# Reading a minibinder's interface with LytR

The surface to be covered on the bacterial sensory transduction protein LytR consists of a helix with exposed hydrophobic side chains and neighbouring loops that carry acidic residues. A helical minibinder of 74 residues lies across it, using its first and third helices.

Target sequence: MNILILDDEMLARQELTFLIQQSKELDHPDIFEAEDISSAEKILFRQQIDLIFLDISLSEENGFTLANQLEQLAHPPLVVFATAYDHYAVKAFESNAADYILKPFEQGRVDKALAKVKKIQHLSTIDETATTEKKGMELLTLTLADRSIVLKMPDIVAASIEDGELTVSTKNTSYTIKKTLNWFKTRAKTNYFLQIHRNTVVNLEMIQEIQPWFNHTLLLVMVNGEKFPVGRSYMKELNAHLTL

Starting binder: QREPLSDEKIEKAIRELAEYKEREVKRAEEEGKPAEKVRELFEKRIRQLKEEPIESEEELKEIFTQLFYELMAL

This is the structural model for those sequences.
């Protein structure tokens, strides 16, 4: 869970960070900090934020204005207002915030806010699963001489080394870059990529057919028609994933 | 090597600690916790910020984290 804390007071940000890290409600949350709206907007642009703790006292209008703008995002973060002033609770309720917490923060109240957020987030995830496919945000950027190509990792069929260059293929096309297989493995750490040869990584979900091959090994036929021999030392791990 | 924090940021942190001290002492009194010990912990950190060079924002955050651990232990 990616959490943004927007508060111009460093002590408040650090207290909230401390209490979130002590909470049993979340396991290893990633916490981002901003002291003003401009800095928060930069983080929101570069990171998918699931939850924002938002201090209304930055400016009464600016705090609620930002909350309304966040609702315009394709994946709006949940909002918890965090303020020293208890008279904004009605306005926070009207802004569709998930919770409203008071300074100085208390562990029990932070835990309750995180539990509410966790419940709301799980319901949203279930609804997305029931009505639409869950979108992966797993991206790989390939830098070519004249442009950069952004690939969704689930769409990658295979990555292989040929003549000292890395070829990354999808269902429709392939890209060749001057990188190593280890460069790919380091950036594409997902459970559906498996190395099957010293020079080849495949997407296990993109295997179309498995054929017998030389020396009691296998040939993988991928959904795009590519064929990759399985190295002898890679057979055990492949067989474990394929339940052979 | 980190640059020292500006005097303005240190002064702001001191004001924040002083304001938080009064709220935390009041909460400790309401909860039956040792309010004078809470006051002493905050005053110790305020003195530290006034009297010691703080070399970076990370060092300042560590000072606050130490305070929060001490408060939690009460």
């Amino acid at each position: 869970m990616n959490i943004l804390i927007l508060d111009d007071e460093m002590l408040a940000r650090q207290e909230l960070t401390f209490l979130i890290q002590q909470s049993k409600e979340l396991d290893h949350p990633d916490i981002f900090e901003a002291e003003d709206i401009s800095s928060a907007e930069k983080i929101l642009f570069r990171q998918q934020i699931d939850l924002i703790f938002l201090d209304i006292s930055l400016s009464e209008e600016n705090g609620f204005t930002l909350a309304n703008q966040l609702e315009q995002l394709a994946h709006p973060p949940l909002v918890v207002f965090a303020t020293a002033y208890d008279h904004y609770a009605v306005k926070a309720f009207e802004s569709n915030a998930a919770d409203y917490i008071l300074k100085p923060f208390e562990q029990g109240r932070v835990d309750k806010a995180l539990a509410k957020v966790k419940k709301i987030q799980h319901l949203s995830t279930i609804d997305e699963t029931a009505t639409t496919e869950k979108k992966g945000m797993e991206l790989l950027t390939l830098t070519l001489a004249d442009r950069s190509i952004v690939l969704k990792m689930p769409d990658i069929v295979a990555a292989s080394i040929e003549d000292g260059e890395l070829t990354v293929s999808t269902k429709n096309t392939s890209y060749t870059i001057k990188k190593t297989l280890n460069w790919f493995k380091t950036r594409a750490k997902t459970n559906y990529f498996l190395q099957i040869h010293r020079n080849t990584v495949v997407n296990l979900e993109m295997i179309q057919e498995i054929q017998p091959w030389f020396n009691h090994t296998l040939l993988l036929v991928m959904v795009n028609g590519e064929k990759f021999p399985v190295g002898r030392s890679y057979m055990k791990e492949l067989n474990a994933h394929l339940t052979l | 090597q980190r640059e020292p924090l500006s005097d303005e940021k240190i002064e702001k942190a001191i004001r924040e600690l002083a304001e938080y001290k009064e709220r935390e002492v009041k909460r400790a009194e309401e909860e039956g916790k040792p309010a004078e010990k809470v006051r002493e912990l905050f005053e110790k950190r305020i003195r530290q910020l006034k009297e010691e060079p703080i070399e970076s924002e990370e060092e300042l955050k560590e000072i606050f984290t130490q305070l929060f651990y001490e408060l939690m232990a009460l």

All structures and binding effects here come from computation, not from measurement. Each design makes several changes to the incumbent, the best binder so far, and changed residues are always the binder's.

## The target helix and its binder partners

We begin with phenylalanine in place of Leu60, leucine in place of Phe68 and phenylalanine in place of Tyr69: probably a far worse binder. The model cannot place it reliably. In the incumbent, Leu60 touches target Met10, Tyr69 touches target Phe18, and Phe68 spans target Leu11, Gln14, Glu15 and Phe18. A smaller leucine may leave that broad patch poorly covered.

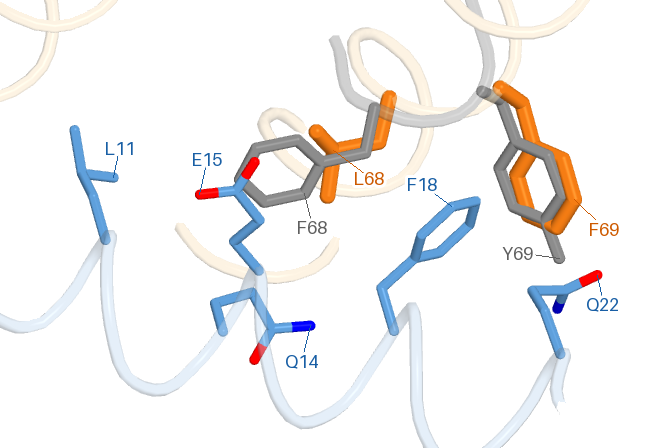
Leucine at 68 and phenylalanine at 69 near target Leu11, Gln14, Glu15, Phe18 and Gln22, with old side chains gray, new ones orange and target residues blue. Each close-up shows one of several predicted models, with close polar atoms joined by dashes; the description keeps to bonds found in a majority of the models.

Next come methionine in place of Tyr20, isoleucine in place of Glu24 and tryptophan in place of Tyr69. By the model's reckoning, this variant is much weaker than the incumbent, and its position is uncertain. Binder Tyr20 rests on target Leu11 and hydrogen-bonds to target Glu15. Methionine has no hydroxyl to supply that bond, which is one possible cause.

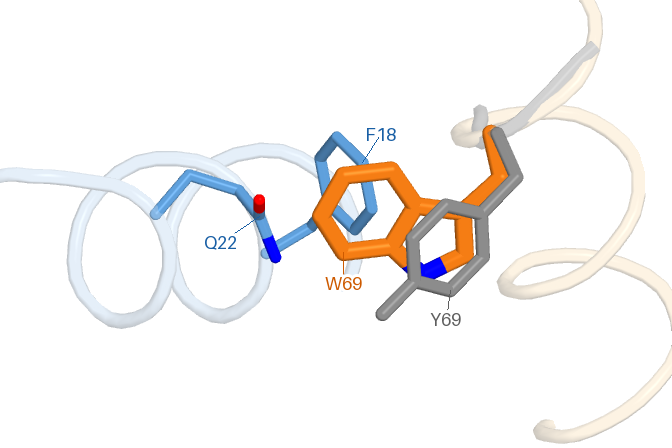
Tryptophan at 69, overlaid on the earlier pose, beside target Phe18 and Gln22.

Once we put glycine in place of Glu19, tyrosine in place of Phe64 and arginine in place of Tyr69, the predicted interaction is roughly preserved. The new tyrosine still covers target Met10, Leu11 and Gln14, and arginine still lies against target Phe18. Glycine removes a negative charge near target Glu9, while binder Glu16 loses its hydrogen bond to the target's Leu11 backbone. These effects may cancel.

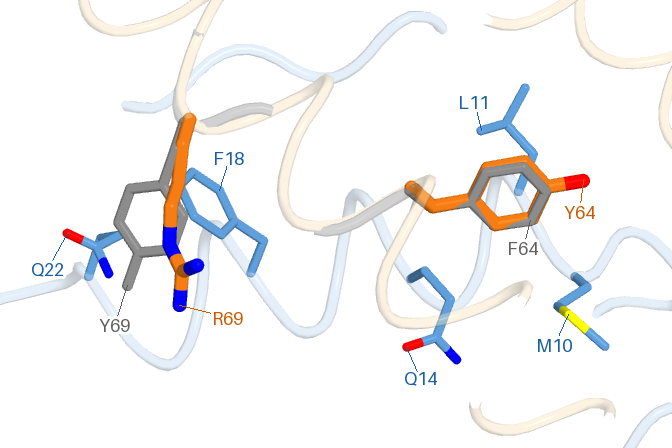
Tyrosine at 64 and arginine at 69 with target Met10, Leu11, Gln14, Phe18 and Gln22.

## Around the start of the target helix

With phenylalanine in place of Glu16, tyrosine in place of Glu19 and glutamate in place of Lys61, the binder is expected to bind far less readily. No dependable pose emerges. Binder Glu16 accepts hydrogen bonds from the backbone of target Met10 and Leu11, which phenylalanine cannot do. Reversing the charge at 61 also trades a salt bridge to target Glu33 for likely repulsion.

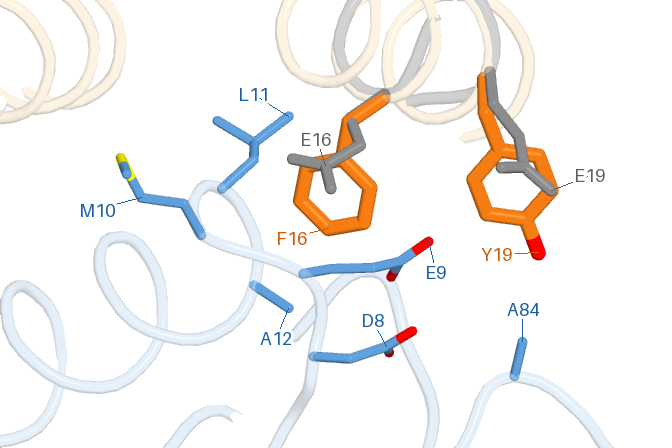
Phenylalanine at 16 and tyrosine at 19, overlaid on the earlier pose, near target Asp8 through Ala12 and Ala84.

Consider asparagine in place of Tyr20, tyrosine in place of Glu57 and asparagine in place of Lys61: probably a much worse binder. Its placement is unresolved. Asparagine seems too short to reproduce the tyrosine's bond to target Glu15, and lacks the charge that lysine offers target Glu33. Binder Glu57's packing on target Met10 may be disturbed too.

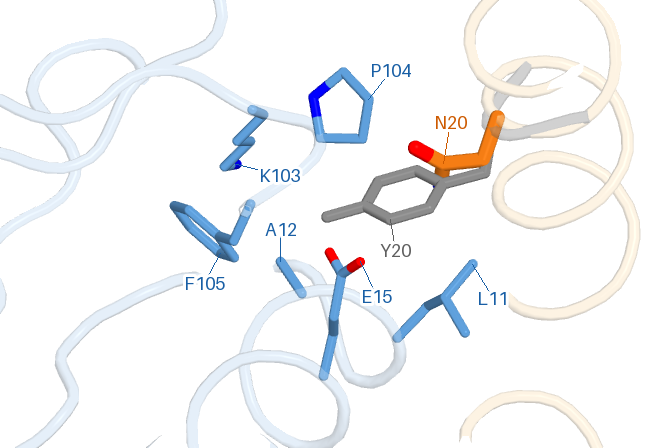
Asparagine at 20, overlaid on the earlier pose, among target Leu11, Ala12, Glu15 and Lys103 through Phe105.

The following design has tryptophan in place of Glu16, glutamine in place of Glu57 and phenylalanine in place of Tyr69. The model judges it far weaker and settles on no trustworthy arrangement. The last two changes are chemically mild, so suspicion falls on position 16. Backbone NH groups at the start of a helix welcome a carboxylate, and tryptophan cannot stand in for one.

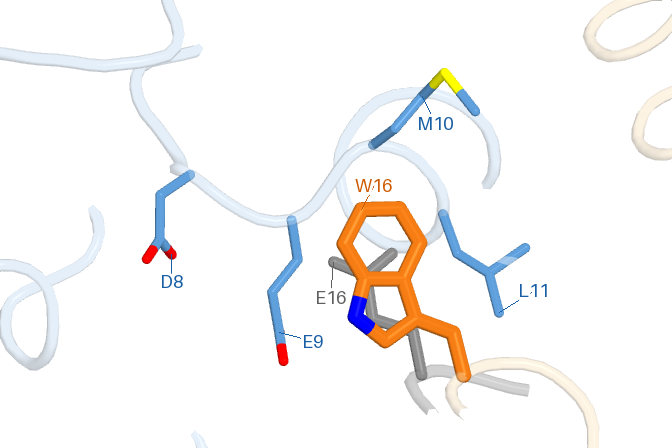
Tryptophan at 16 beside target Asp8, Glu9, Met10 and Leu11.

With valine in place of Glu16, glutamate in place of Arg27 and glutamine in place of Lys61, the computed interaction is severely undermined. The pose becomes unreliable. Besides the polar links at 16 and 61, this design gives up binder Arg27, which hydrogen-bonds to the backbone of target Pro104 and Phe105. Any of these losses could matter.

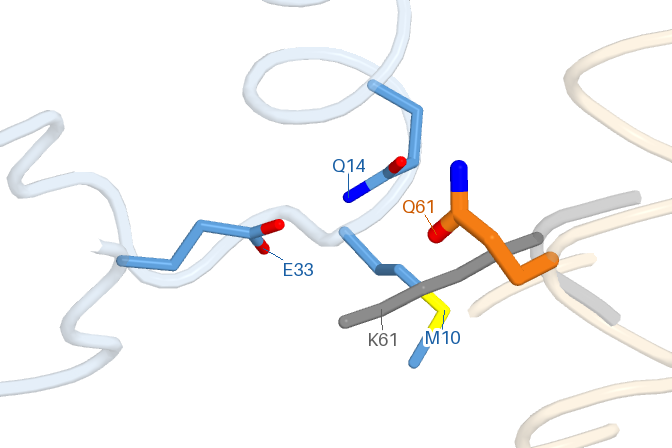
Glutamine at 61, overlaid on the earlier pose, with target Met10, Gln14 and Glu33.

## The patch around target Leu11

Given glutamine in place of Lys12, alanine in place of Glu57 and glutamate in place of Phe68, the binder is predicted to engage LytR much less readily. There is no credible complex to inspect. Glutamate at 68 would put a charge against target Leu11 and Phe18, close to the acidic Glu15. Binder Lys12's bond to the target's Asp8 backbone is also at risk.

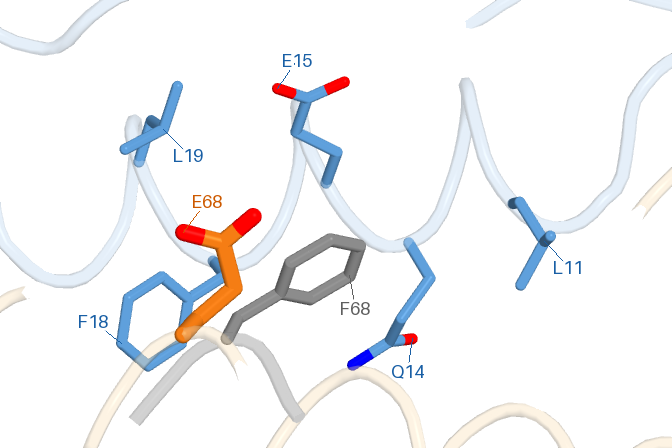
Glutamate at 68 facing target Leu11, Gln14, Glu15, Phe18 and Leu19.

Now take arginine in place of Gln1, leucine in place of Phe64 and phenylalanine in place of Tyr69: probably a worse binder. Position 1 makes no lasting contact, and the new phenylalanine touches target Phe18 and Gln22. Leucine keeps target Leu11 and Gln14 but loses Met10, which also slips from binder Glu57. Poorer coverage of that methionine is a plausible cost.

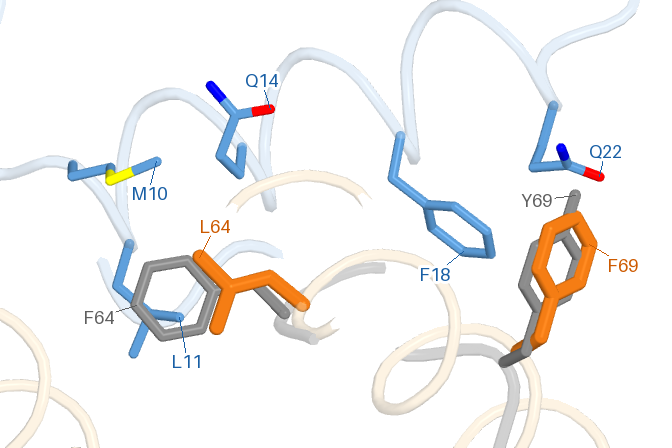
Leucine at 64 and phenylalanine at 69 with target Met10, Leu11, Gln14, Phe18 and Gln22.

Another design carries aspartate in place of Glu16, valine in place of Leu17 and phenylalanine in place of Tyr69. In the model's estimate, it is weaker than the incumbent. Valine still touches target Leu11, and phenylalanine target Phe18. Aspartate stays near the like charge of target Glu9 but loses the backbone hydrogen bonds, suggesting that reach matters. Binder Lys12's bond to target Asp8 also disappears.

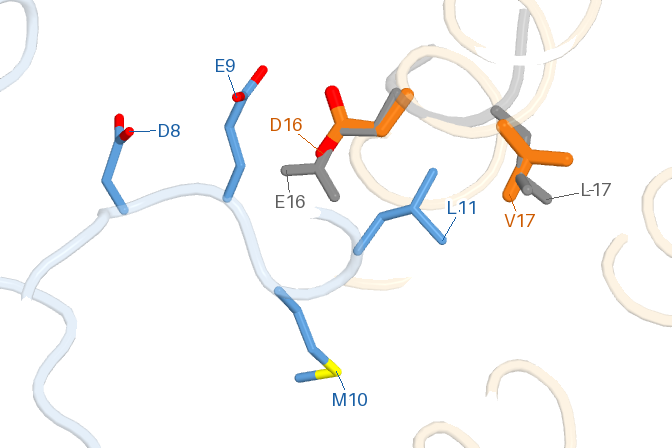
Aspartate at 16 and valine at 17 beside target Asp8 through Leu11.

## The rim and the scaffold

Once we put lysine in place of Glu8, arginine in place of Glu31 and arginine in place of Met72, the predicted interaction is strengthened. This design becomes the incumbent. At 31, a like-charge pairing with target Glu106 becomes a salt bridge. Arg72 keeps target Phe18 and adds hydrogen bonds to target Gln22 and Gln107. Binder Lys8 has no steady contact, but binder Lys12 gains a salt bridge to target Asp8. Better charge matching probably helps, though no single change is isolated.

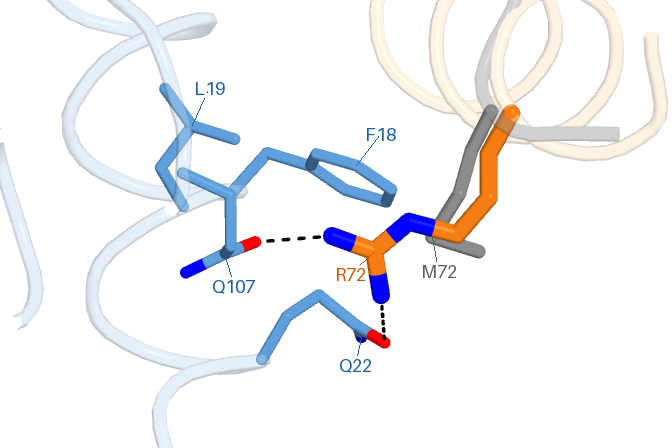
Arginine at 72 with target Phe18, Leu19, Gln22 and Gln107.

With tryptophan in place of Leu60, asparagine in place of Phe68 and valine in place of Arg72, the binder is expected to bind far less readily. The model offers no firm placement. Asparagine removes the broad ring from the target helix, valine cannot make arginine's hydrogen bonds, and tryptophan may crowd target Met10.

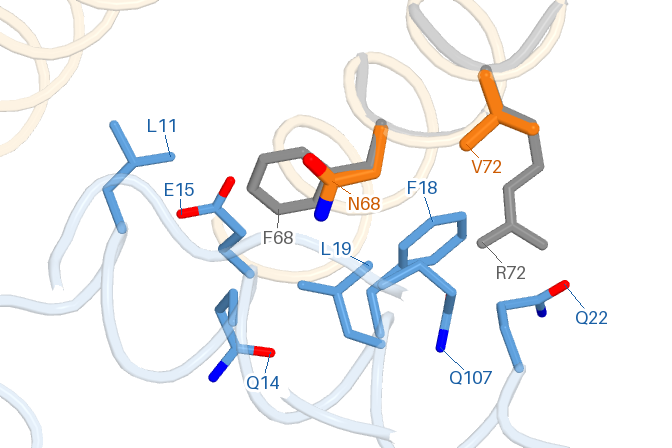
Asparagine at 68 and valine at 72, overlaid on the earlier pose, near target Leu11, Gln14, Glu15, Phe18, Leu19, Gln22 and Gln107.

Try serine in place of Gln1, alanine in place of Lys44 and asparagine in place of Gln66: probably a neutral set of changes. None of these positions touches the target consistently, before or after, which fits the outcome. The incumbent stays.

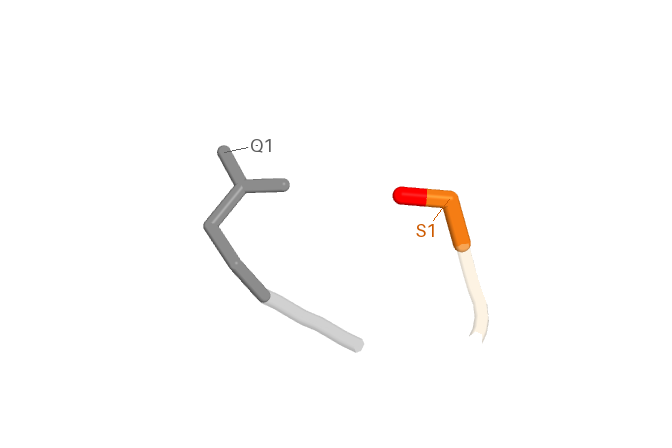
Serine at 1, with the old binder overlaid on the new pose and no target residue close enough to draw.

## Around target Glu15 and Glu106

The next design has serine in place of Gln1, proline in place of Asp7 and tyrosine in place of Glu24. By the model's reckoning, it is far stronger, and it becomes the incumbent. Binder Glu24 sat near the like charge of target Glu15; tyrosine hydrogen-bonds to that residue and still packs on target Pro104.

The gain comes despite losing binder Lys12's salt bridge, Arg27's packing on target Pro104 and Arg72's bond to target Gln107. Tyrosine is the likeliest cause, since the other two positions have no stable contacts, but proline could act through the fold.

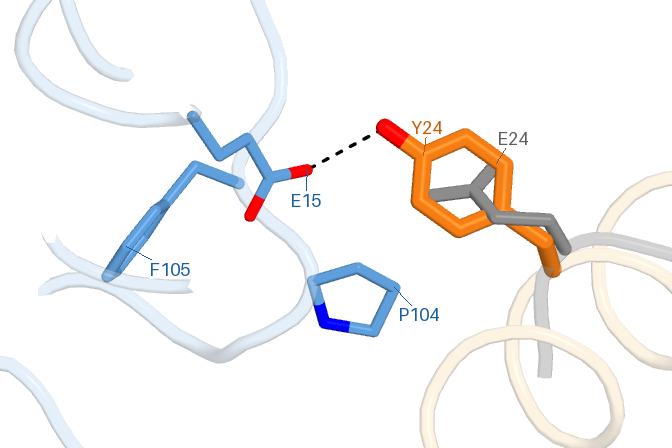
Tyrosine at 24 with target Glu15, Pro104 and Phe105.

With glutamine in place of Arg31, isoleucine in place of Phe64 and asparagine in place of Tyr69, the computed interaction is undermined. Glutamine only grazes target Glu106, so the salt bridge goes. Asparagine keeps target Phe18 but loses the hydrogen bond that Tyr69 makes to target Gln22 in this incumbent. Isoleucine retains the ring's partners, though it may fit them less well.

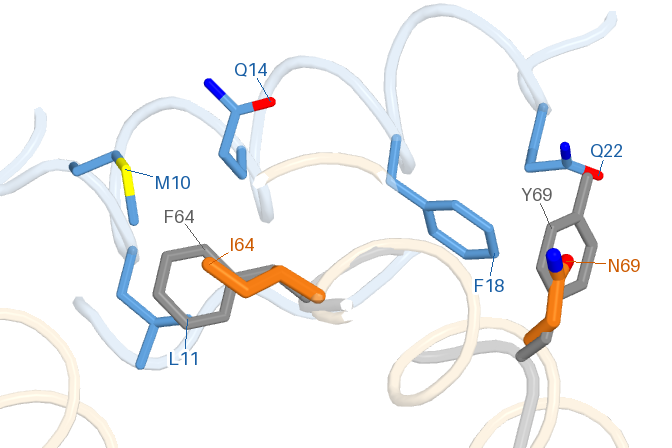
Isoleucine at 64 and asparagine at 69 with target Met10, Leu11, Gln14, Phe18 and Gln22.

Given histidine in place of Glu16, glutamate in place of Tyr20 and tyrosine in place of Arg27, the binder is predicted to bind much less readily. Histidine loses the backbone bonds to target Met10 and Leu11. Glutamate loses the bond to target Glu15 and approaches the acidic Glu9. Tyrosine bonds to target Glu106 instead of the Pro104 and Phe105 backbone. A new salt bridge from binder Arg23 to target Glu9 apparently cannot compensate.

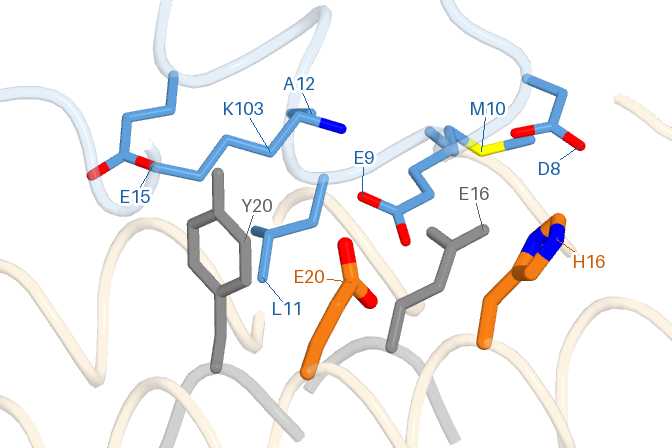
Glutamate at 20 and histidine at 16 near target Asp8 through Ala12, Glu15 and Lys103.

## What this surface asks of a binder

The best design carries forward Ser1, Pro7, Lys8, Tyr24, Arg31 and Arg72. It is predicted to bind far better than the start, with a confidently modelled interface.

Final binder: SREPLSPKKIEKAIRELAEYKERYVKRAEERGKPAEKVRELFEKRIRQLKEEPIESEEELKEIFTQLFYELRAL

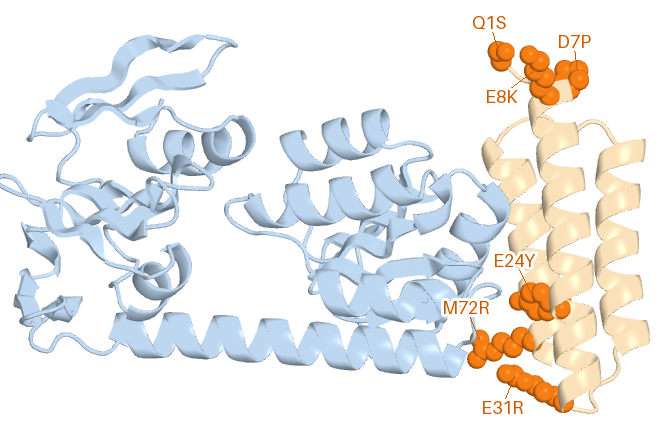
The whole final complex, with the target pale blue, the binder pale orange and side chains that differ from the start as orange spheres.

The predictions favor an aromatic centre, with binder Phe64 and Phe68 covering the target helix from Met10 to Phe18, supported by binder Leu17 and Leu60. Tyrosine appears acceptable at 64, as does arginine at 69.

Around that centre, they favor polar groups with the right reach: glutamate at binder position 16 for the backbone of target Met10 and Leu11, and tyrosines at 20 and 24 for target Glu15 and Pro104. At the rim, they favor binder Arg27 for the target's loop backbone, Arg31 for target Glu106, Lys61 for target Glu33 and Arg72 for target Phe18 and Gln22.

They argue against replacing binder Glu16, removing the rings at 20, 64 or 68, and setting acids opposite target Glu15, Glu33 or Glu106. Because changes always come in groups, each preference remains an inference.